The target is a DUF4097 domain-containing protein from Cytophagales: MRSLIGFILITFVTGSLSAQTAVTKSFATTSGQKLLLQFDYPELIKVTTWDKNEVSITGKISINGGENDDAFELAGSTSNGMLTIEGRMKDLKHLPHRYTINHGEEKIVFKTKDDFEKYKREHGGNFNYTSQGVDIDIMLEVKVPRNMETKLEATYGFVEVRDFNGPLAVEATYGGVDVVVQPKTTGELLAETNYGEIYSNLDFKFSGGDLGDFHTQVSAKPGSGPRYRFESKYGNVYLRKPL

The starting design is a 76-residue minibinder: MFDFDGYAREIPLDVAKDIVNGIPGYSLEVLDEDDDHATIDLEHRDEDGELLAAMTVRVPKPTVLGAALYFMRRFQ

The predicted pose of the binder on its target:
């Protein structure tokens, strides 16, 4: 495990202004209910608790420069004492691609492959960056009722946890986790990554460490209260002390 | 110049290539390299072989896995 020295969440700014859509959805909760959050595609998910009997999700959605924002959907269902909320892309295969070239310090976005290929031919064809695909830039803010047992499964995204009160498990795949740990109210903390690093500036001692094969797992029982599990597969886990 | 430091653990280029090529639907090809940098081509294809996304980028060799994770998160 490495110290949290010089951690910078790298926000990759493409240099293009995008239109975006703001959405808010709320899902009523009942006492004793558990929460499962399943989000694929939002590159940033911020999670906190609040003093209401509902889950609130606010999204900032920019898909293909804002032109396809309605493709992202949030849907909830209840079964066997579990509220499940999913975030998914509708009809992703039929969304148009965008084609991007960085030429010198300029970022140039084309809406057609023909124009992209023409530009490449006319300017020598050797660039430090090109890309093609559906350009997805989604951020979610999630507010969860206090003490609600919550599991968050994120794919292709980074999860930030601040001011969360209650049992929590976060699993990020092809992404990472950044959490503020409150030692006095943390009964058990487990952090794990494959092909990533675990960074911490916390003042208490961890058990565990490097397990070989690019696998790291650490644990601690710093105080009393809920159990917390933070896992990344192919990404970093950041464990921060409170300010 | 693109630098994907902080996205993932720094690992050797050959290990990063093996990891990415082992993920269903994803592939990584090294097009060119020098002592410190590599130009990589990343592709994502569906089950039918249709190209969903691609990225070509020159990065420091230890950050290649990080570049692949950026690609997976941003483009579909």
């Amino acid at each position: 495990m490495r110290s949290l020295i010089g951690f910078i969440l790298i926000t990759f700014v493409t240099g293009s202004l995008s239109a975006q859509t703001a959405v808010t959805k709320s899902f009523a909760t009942t006492s004793g209910q558990k929460l499962l959050l399943q989000f694929d595609y939002p590159e940033l998910i911020k999670v906190t608790t609040w003093d209401k009997n509902e889950v609130s999700i606010t999204g900032k959605i920019s898909i293909n420069g804002g032109e396809n924002d309605d493709a992202f959907e949030l849907a909830g269902s209840t079964s066997n004492g579990m509220l499940t909320i999913e975030g998914r892309m509708k009809d992703l295969k039929h969304l148009p691609h965008r084609y991007t070239i960085n030429h010198g310090e300029e970022k140039i976005v084309f809406k057609t492959k023909d124009d992209f290929e023409k530009y490449k031919r006319e300017h020598g064809g050797n660039f430090n960056y090109t890309s093609q695909g559906v350009d997805i830039d989604i951020m979610l803010e999630v507010k969860v009722p206090r003490n609600m047992e919550t599991k968050l499964e994120a794919t292709y995204g980074f999860v930030e946890v601040r001011d969360f009160n209650g049992p929590l498990a976060v699993e990020a795949t092809y992404g990472g986790v950044d959490v503020v740990v409150q030692p006095k109210t943390t009964g058990e903390l487990l952090a794990e990554t494959n092909y990533g690093e675990i960074y911490s500036n916390l003042d208490f001692k961890f058990s565990g460490g490097d397990l070989g094969d690019f696998h790291t797992q650490v644990s601690a029982k710093p105080g009393s209260g809920p159990r917390y599990r933070f896992e990344s597969k192919y990404g970093n886990v950041y464990l921060r002390k409170p300010l | 110049m693109f630098d994907f430091d902080g996205y993932a653990r720094e690992i050797p280029l050959d290990v990063a290539k093996d990891i990415v090529n082992g993920i269903p639907g994803y592939s990584l090809e090294v097009l060119d390299e020098d002592d410190d940098h590599a130009t990589i081509d990343l592709e994502h294809r569906d089950e039918d072989g249709e190209l969903l996304a691609a990225m070509t980028v020159r990065v420091p060799k230890p950050t290649v896995l990080g570049a692949a994770l950026y690609f997976m998160r941003r483009f579909q």

The site is rich in aromatic residues. The binder's third strand pairs with the target backbone from Asn128 to Gln132, while its helices and loops meet target Tyr41, Tyr156, Tyr174, Tyr195, Phe214 and Tyr234. Every structure and outcome here is computed, and none is measured in a laboratory.

## Variant 1: I23L

Binder Ile23, in a loop, rests against target Tyr174. Replacing it with leucine is predicted to be neutral, and the starting design remains the running best. Leucine keeps Tyr174 and also reaches Tyr234, so either isomer seems to suit this aromatic surface.

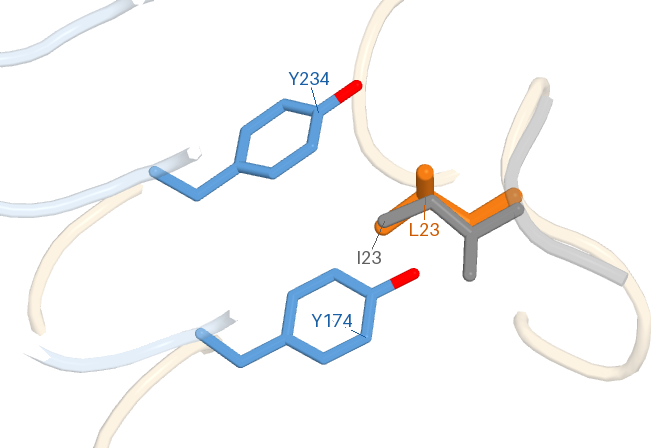
I23L beside target Tyr174 and Tyr234, with the old side chain gray, the new one orange and target residues blue. Throughout, dashed lines are the polar contacts of just the one model drawn; only those that persist from model to model count as bonds in the text.

## Variant 2: R74V

Arg74, in the binder's second helix, forms salt bridges with target Asp135 and Asp137 and a backbone hydrogen bond with Ile136. The valine variant underperforms in silico and is dropped. Valine only grazes these acidic surroundings, and the lost charge pairing probably outweighs the polar contacts gained elsewhere.

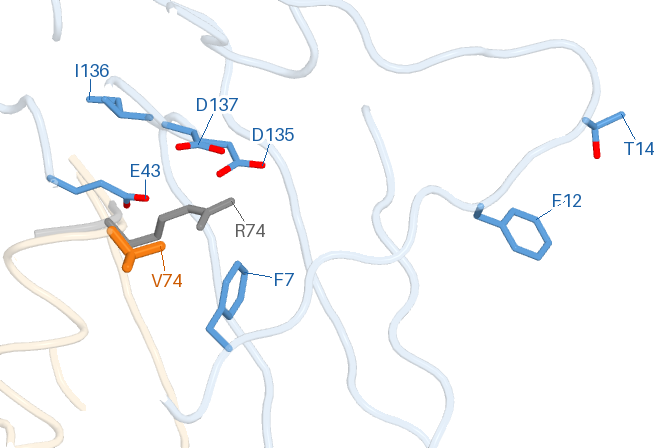
R74V with target Glu43, Asp135, Ile136 and Asp137.

## Variant 3: D46W

Binder loop residue Asp46 forms a salt bridge with target Lys93. Tryptophan here is predicted to be harmless but brings no gain, so it is not kept. Its ring lies against target Leu92 and Lys93, while binder Asp48 and Glu50 take over the pairing with the lysine, which may compensate.

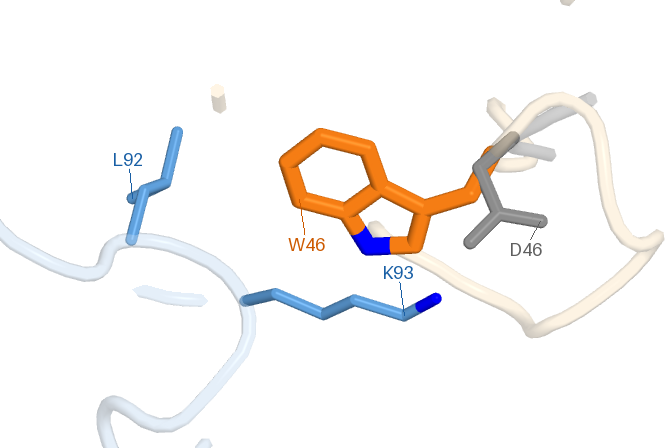
D46W near target Leu92 and Lys93.

## Variant 4: V57A

Val57, on the binder's third strand, packs against target Tyr129. Alanine is predicted to weaken binding and is discarded. It still touches Tyr129, but binder Phe2 loses that tyrosine and target Asn102. Valine's larger, strand-favoring side chain may support the whole cluster.

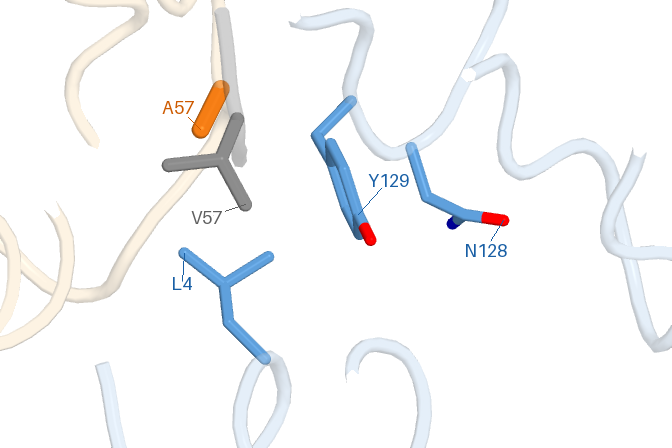
V57A with target Leu4, Asn128 and Tyr129.

## Variant 5: F75S

Phe75, near the binder's C-terminus, lies against target Ser131 and Asp135. The serine variant scores about level with the running best, which stands. Serine merely brushes the target strand, and contacts elsewhere are both gained and lost. The phenyl ring appears dispensable.

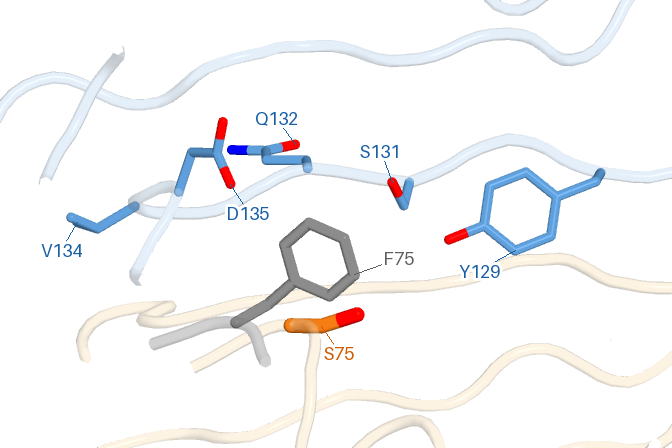
F75S alongside target Tyr129, Ser131, Gln132, Val134 and Asp135.

## Variant 6: Y70I

Tyr70, in the binder's second helix, contacts target Phe12. This substitution is predicted to be deleterious and is left behind. Isoleucine finds no stable partner, the binder shifts, and its Phe2 leaves target Asn102 and Tyr129. The longer aromatic side chain may help hold the binder in position.

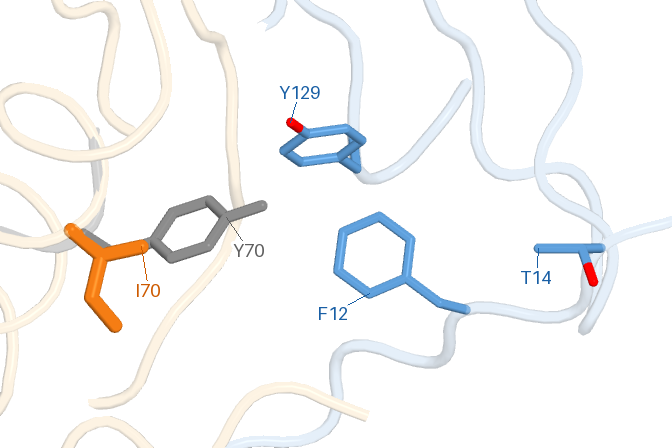
Y70I with target Phe12, Thr14 and Tyr129.

## Variant 7: Q76H

The binder's last residue, Gln76, sits among target Tyr41, Leu92 and Ile136 and makes a backbone hydrogen bond with Val134. Histidine is predicted to be beneficial, and this variant becomes the running best. It preserves those contacts and adds Tyr156. A flat ring plausibly fits between the tyrosines better than a flexible amide side chain.

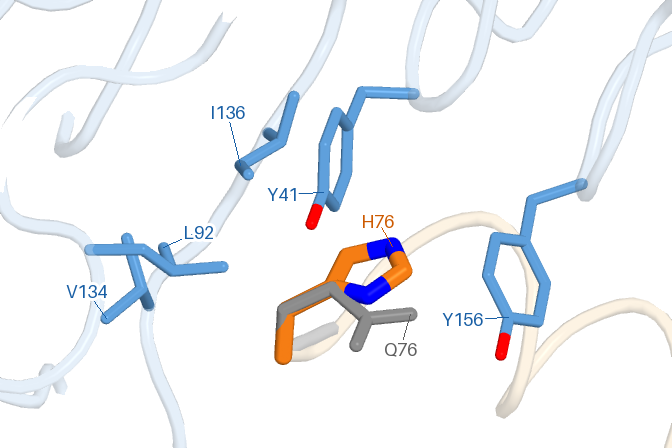
Q76H amid target Tyr41, Leu92, Val134, Ile136 and Tyr156.

## Variant 8: F2P

Phe2, in the binder's N-terminal loop, touches target Asn102 and Tyr129. Proline is predicted to be neutral, leaving Q76H as the only retained substitution. It gives up Asn102 but stays against Tyr129, suggesting that a small ring can suffice.

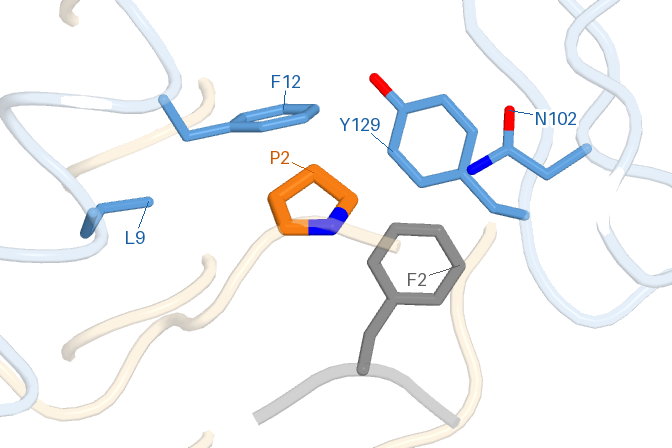
F2P near target Leu9, Phe12, Asn102 and Tyr129, with the old binder laid onto the new pose.

## Variant 9: F75I

Binder Phe75 again lies against target Ser131 and Asp135, now with His76 beside it. The isoleucine variant outperforms the running best in silico and replaces it. Isoleucine itself makes only glancing contact, but binder Tyr26 and Arg73 now pack against target Tyr174, while some other contacts lapse. Since serine brought no gain in the earlier background, smaller size alone is an unlikely explanation. The benefit may come indirectly, through repacking.

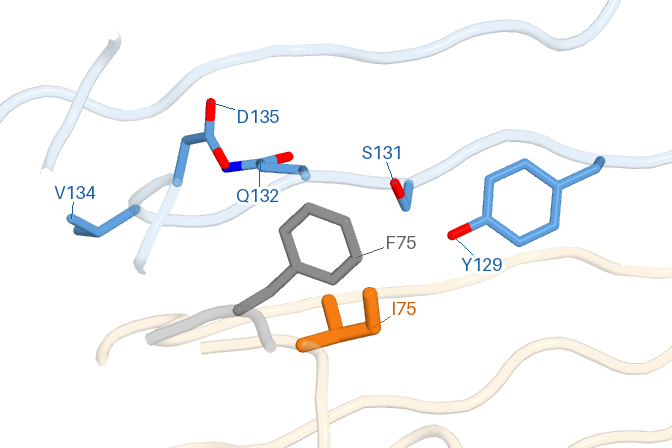
F75I alongside target Tyr129, Ser131, Gln132, Val134 and Asp135.

## Variant 10: P60E

Pro60, on the binder's third strand, has no consistent contact with the target. Glutamate makes no appreciable difference in silico and is not adopted. It approaches target Arg2, but apparently too loosely for the opposite charges to matter.

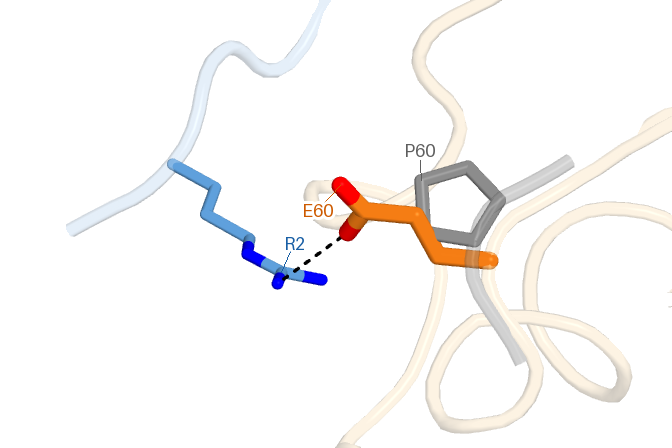
P60E and target Arg2.

## Variant 11: Y26V

Tyr26, on the binder's first strand, rests on target Tyr174. Valine is predicted to be harmless, though the running best keeps its tyrosine. The shorter side chain loses touch with the target, while binder Arg9 gains a backbone hydrogen bond with target Tyr195. The ring contact therefore seems optional.

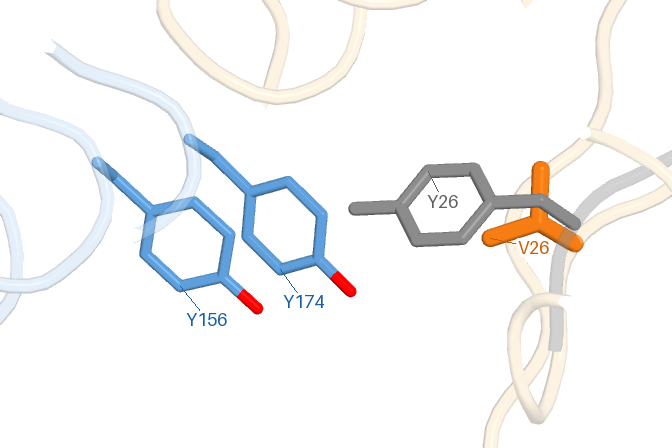
Y26V with target Tyr156 and Tyr174.

## Variant 12: I11K

Binder loop residue Ile11 only skims target Phe214 in the running best. The lysine variant scores about the same and is set aside. Lysine has no lasting partner, and contacts near the binder's N-terminus rearrange. Position 11 is probably peripheral enough to tolerate a charge.

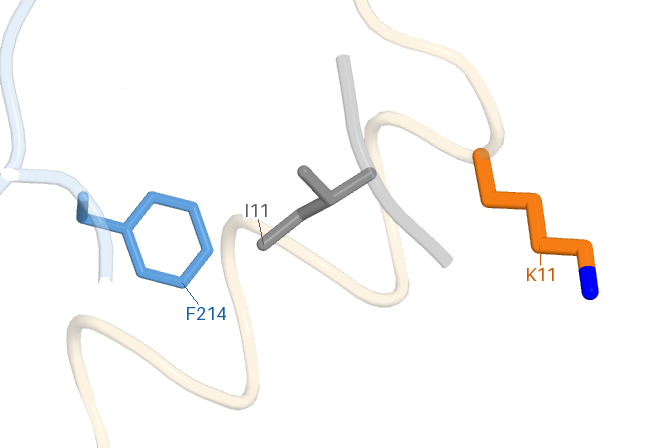
I11K and target Phe214.

## Variant 13: F2P

Binder Phe2, still touching target Asn102 and Tyr129, is again replaced by proline, this time with F75I present. The substitution is predicted to be helpful and joins the running best. Proline keeps Tyr129, and now binder Met1 packs there too, perhaps because proline restricts the neighboring backbone. The same change was neutral before F75I, so its value seems to depend on context.

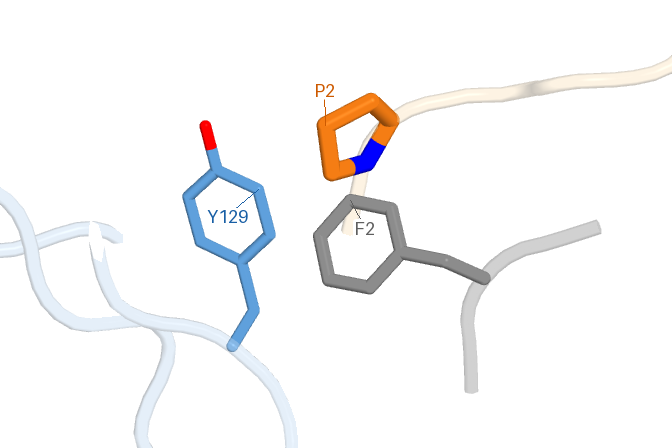
F2P beside target Tyr129, with the old binder laid onto the new pose.

## Variant 14: L51I

Binder loop residue Leu51 lightly touches target His97 and Gln132. Isoleucine is predicted to be neutral and is not carried forward. It makes the same faint contacts, suggesting that branching matters little here. Binder Leu52 loses its hydrogen bond to His97 at no evident cost.

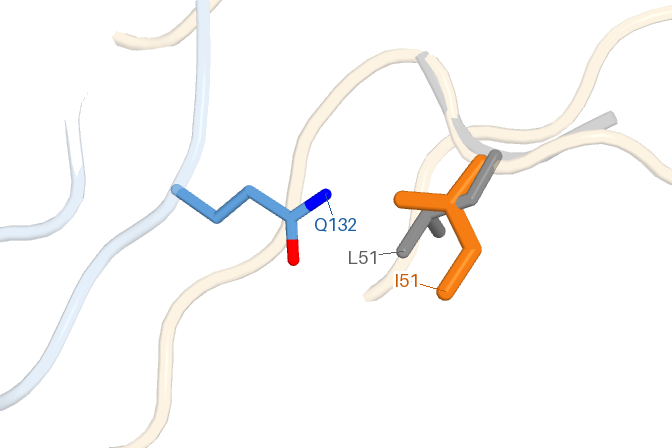
L51I and target Gln132.

## Variant 15: H76M

In the running best, binder His76 packs against target Tyr41, Ile136 and Tyr156. The methionine variant scores far below it and is rejected. Yet methionine touches all these residues, adding Leu92 and a backbone hydrogen bond with Val134, so local contacts do not explain the drop. Elsewhere the packing is reshuffled, with binder Ile19, Ile23 and Tyr26 each losing an aromatic partner. As glutamine also does less well than histidine, the site may prefer a compact, polar ring to a flexible chain.

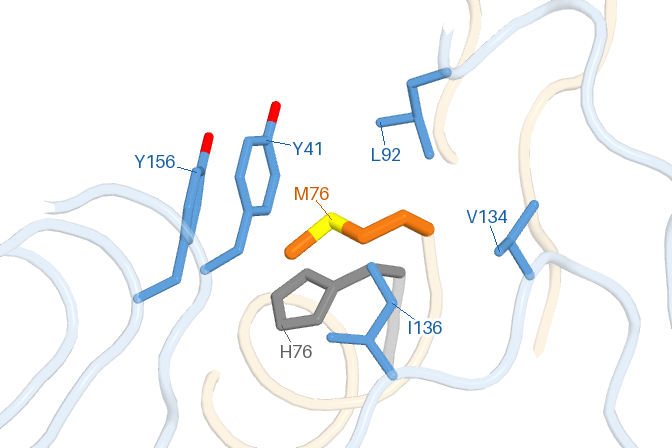
H76M amid target Tyr41, Leu92, Val134, Ile136 and Tyr156.

## Variant 16: V15T

Val15, in the binder's first helix, sits against target Phe214. Threonine is predicted to be neutral, and valine stays. The contact persists, probably because threonine has nearly the same shape despite its hydroxyl group.

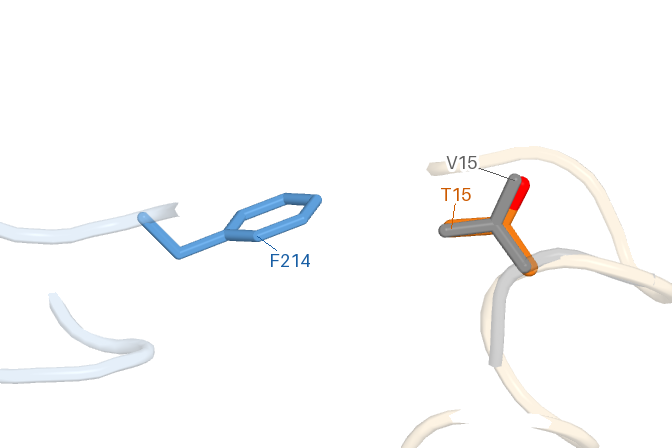
V15T and target Phe214.

## What the target wants

The best design overall carries F2P+F75I+Q76H. It scores far above the starting design, and its interface is predicted with confidence: MPDFDGYAREIPLDVAKDIVNGIPGYSLEVLDEDDDHATIDLEHRDEDGELLAAMTVRVPKPTVLGAALYFMRRIH

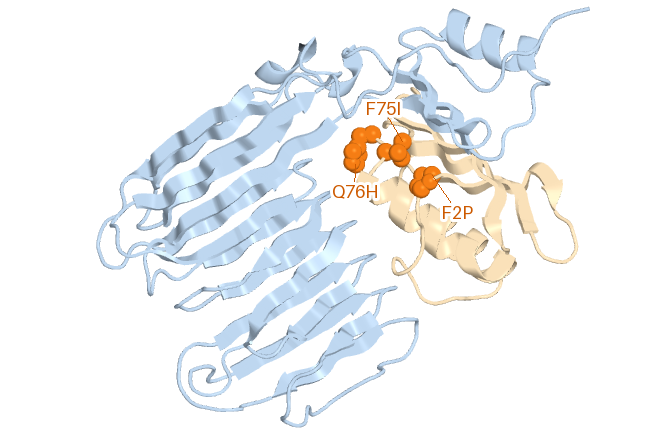
The whole final complex, with the target pale blue, the binder pale orange and the side chains that differ from the start as orange spheres.

The predictions favor a binder whose third strand pairs with the target's, through backbone hydrogen bonds from binder Ala54, Thr56 and Arg58 to target Gln132, Thr130 and Asn128. Around target Tyr129 they favor valine over alanine at binder position 57 and, once Ile75 is present, proline at position 2. Binder Ile19, Ile23, Leu69 and Met72 supply nonpolar packing against the target's tyrosine-rich loops, although of these only position 23 is varied.

The clearest preferences lie toward the binder's C-terminus. Position 76 does best with histidine, set among target Tyr41, Ile136 and Tyr156, and position 75 with isoleucine. Position 74 favors arginine, which pairs with target Asp135 and Asp137 at the start and with Glu43 in the final design. Position 70 favors tyrosine, even though its contact with target Phe12 does not persist in the final model.

Binder positions 11, 15, 23, 26, 46, 51 and 60 each tolerate the substitution tried, without gain. The predictions argue against shrinking Val57, putting branched aliphatic residues in place of Tyr70 or Arg74, and above all exchanging His76 for methionine.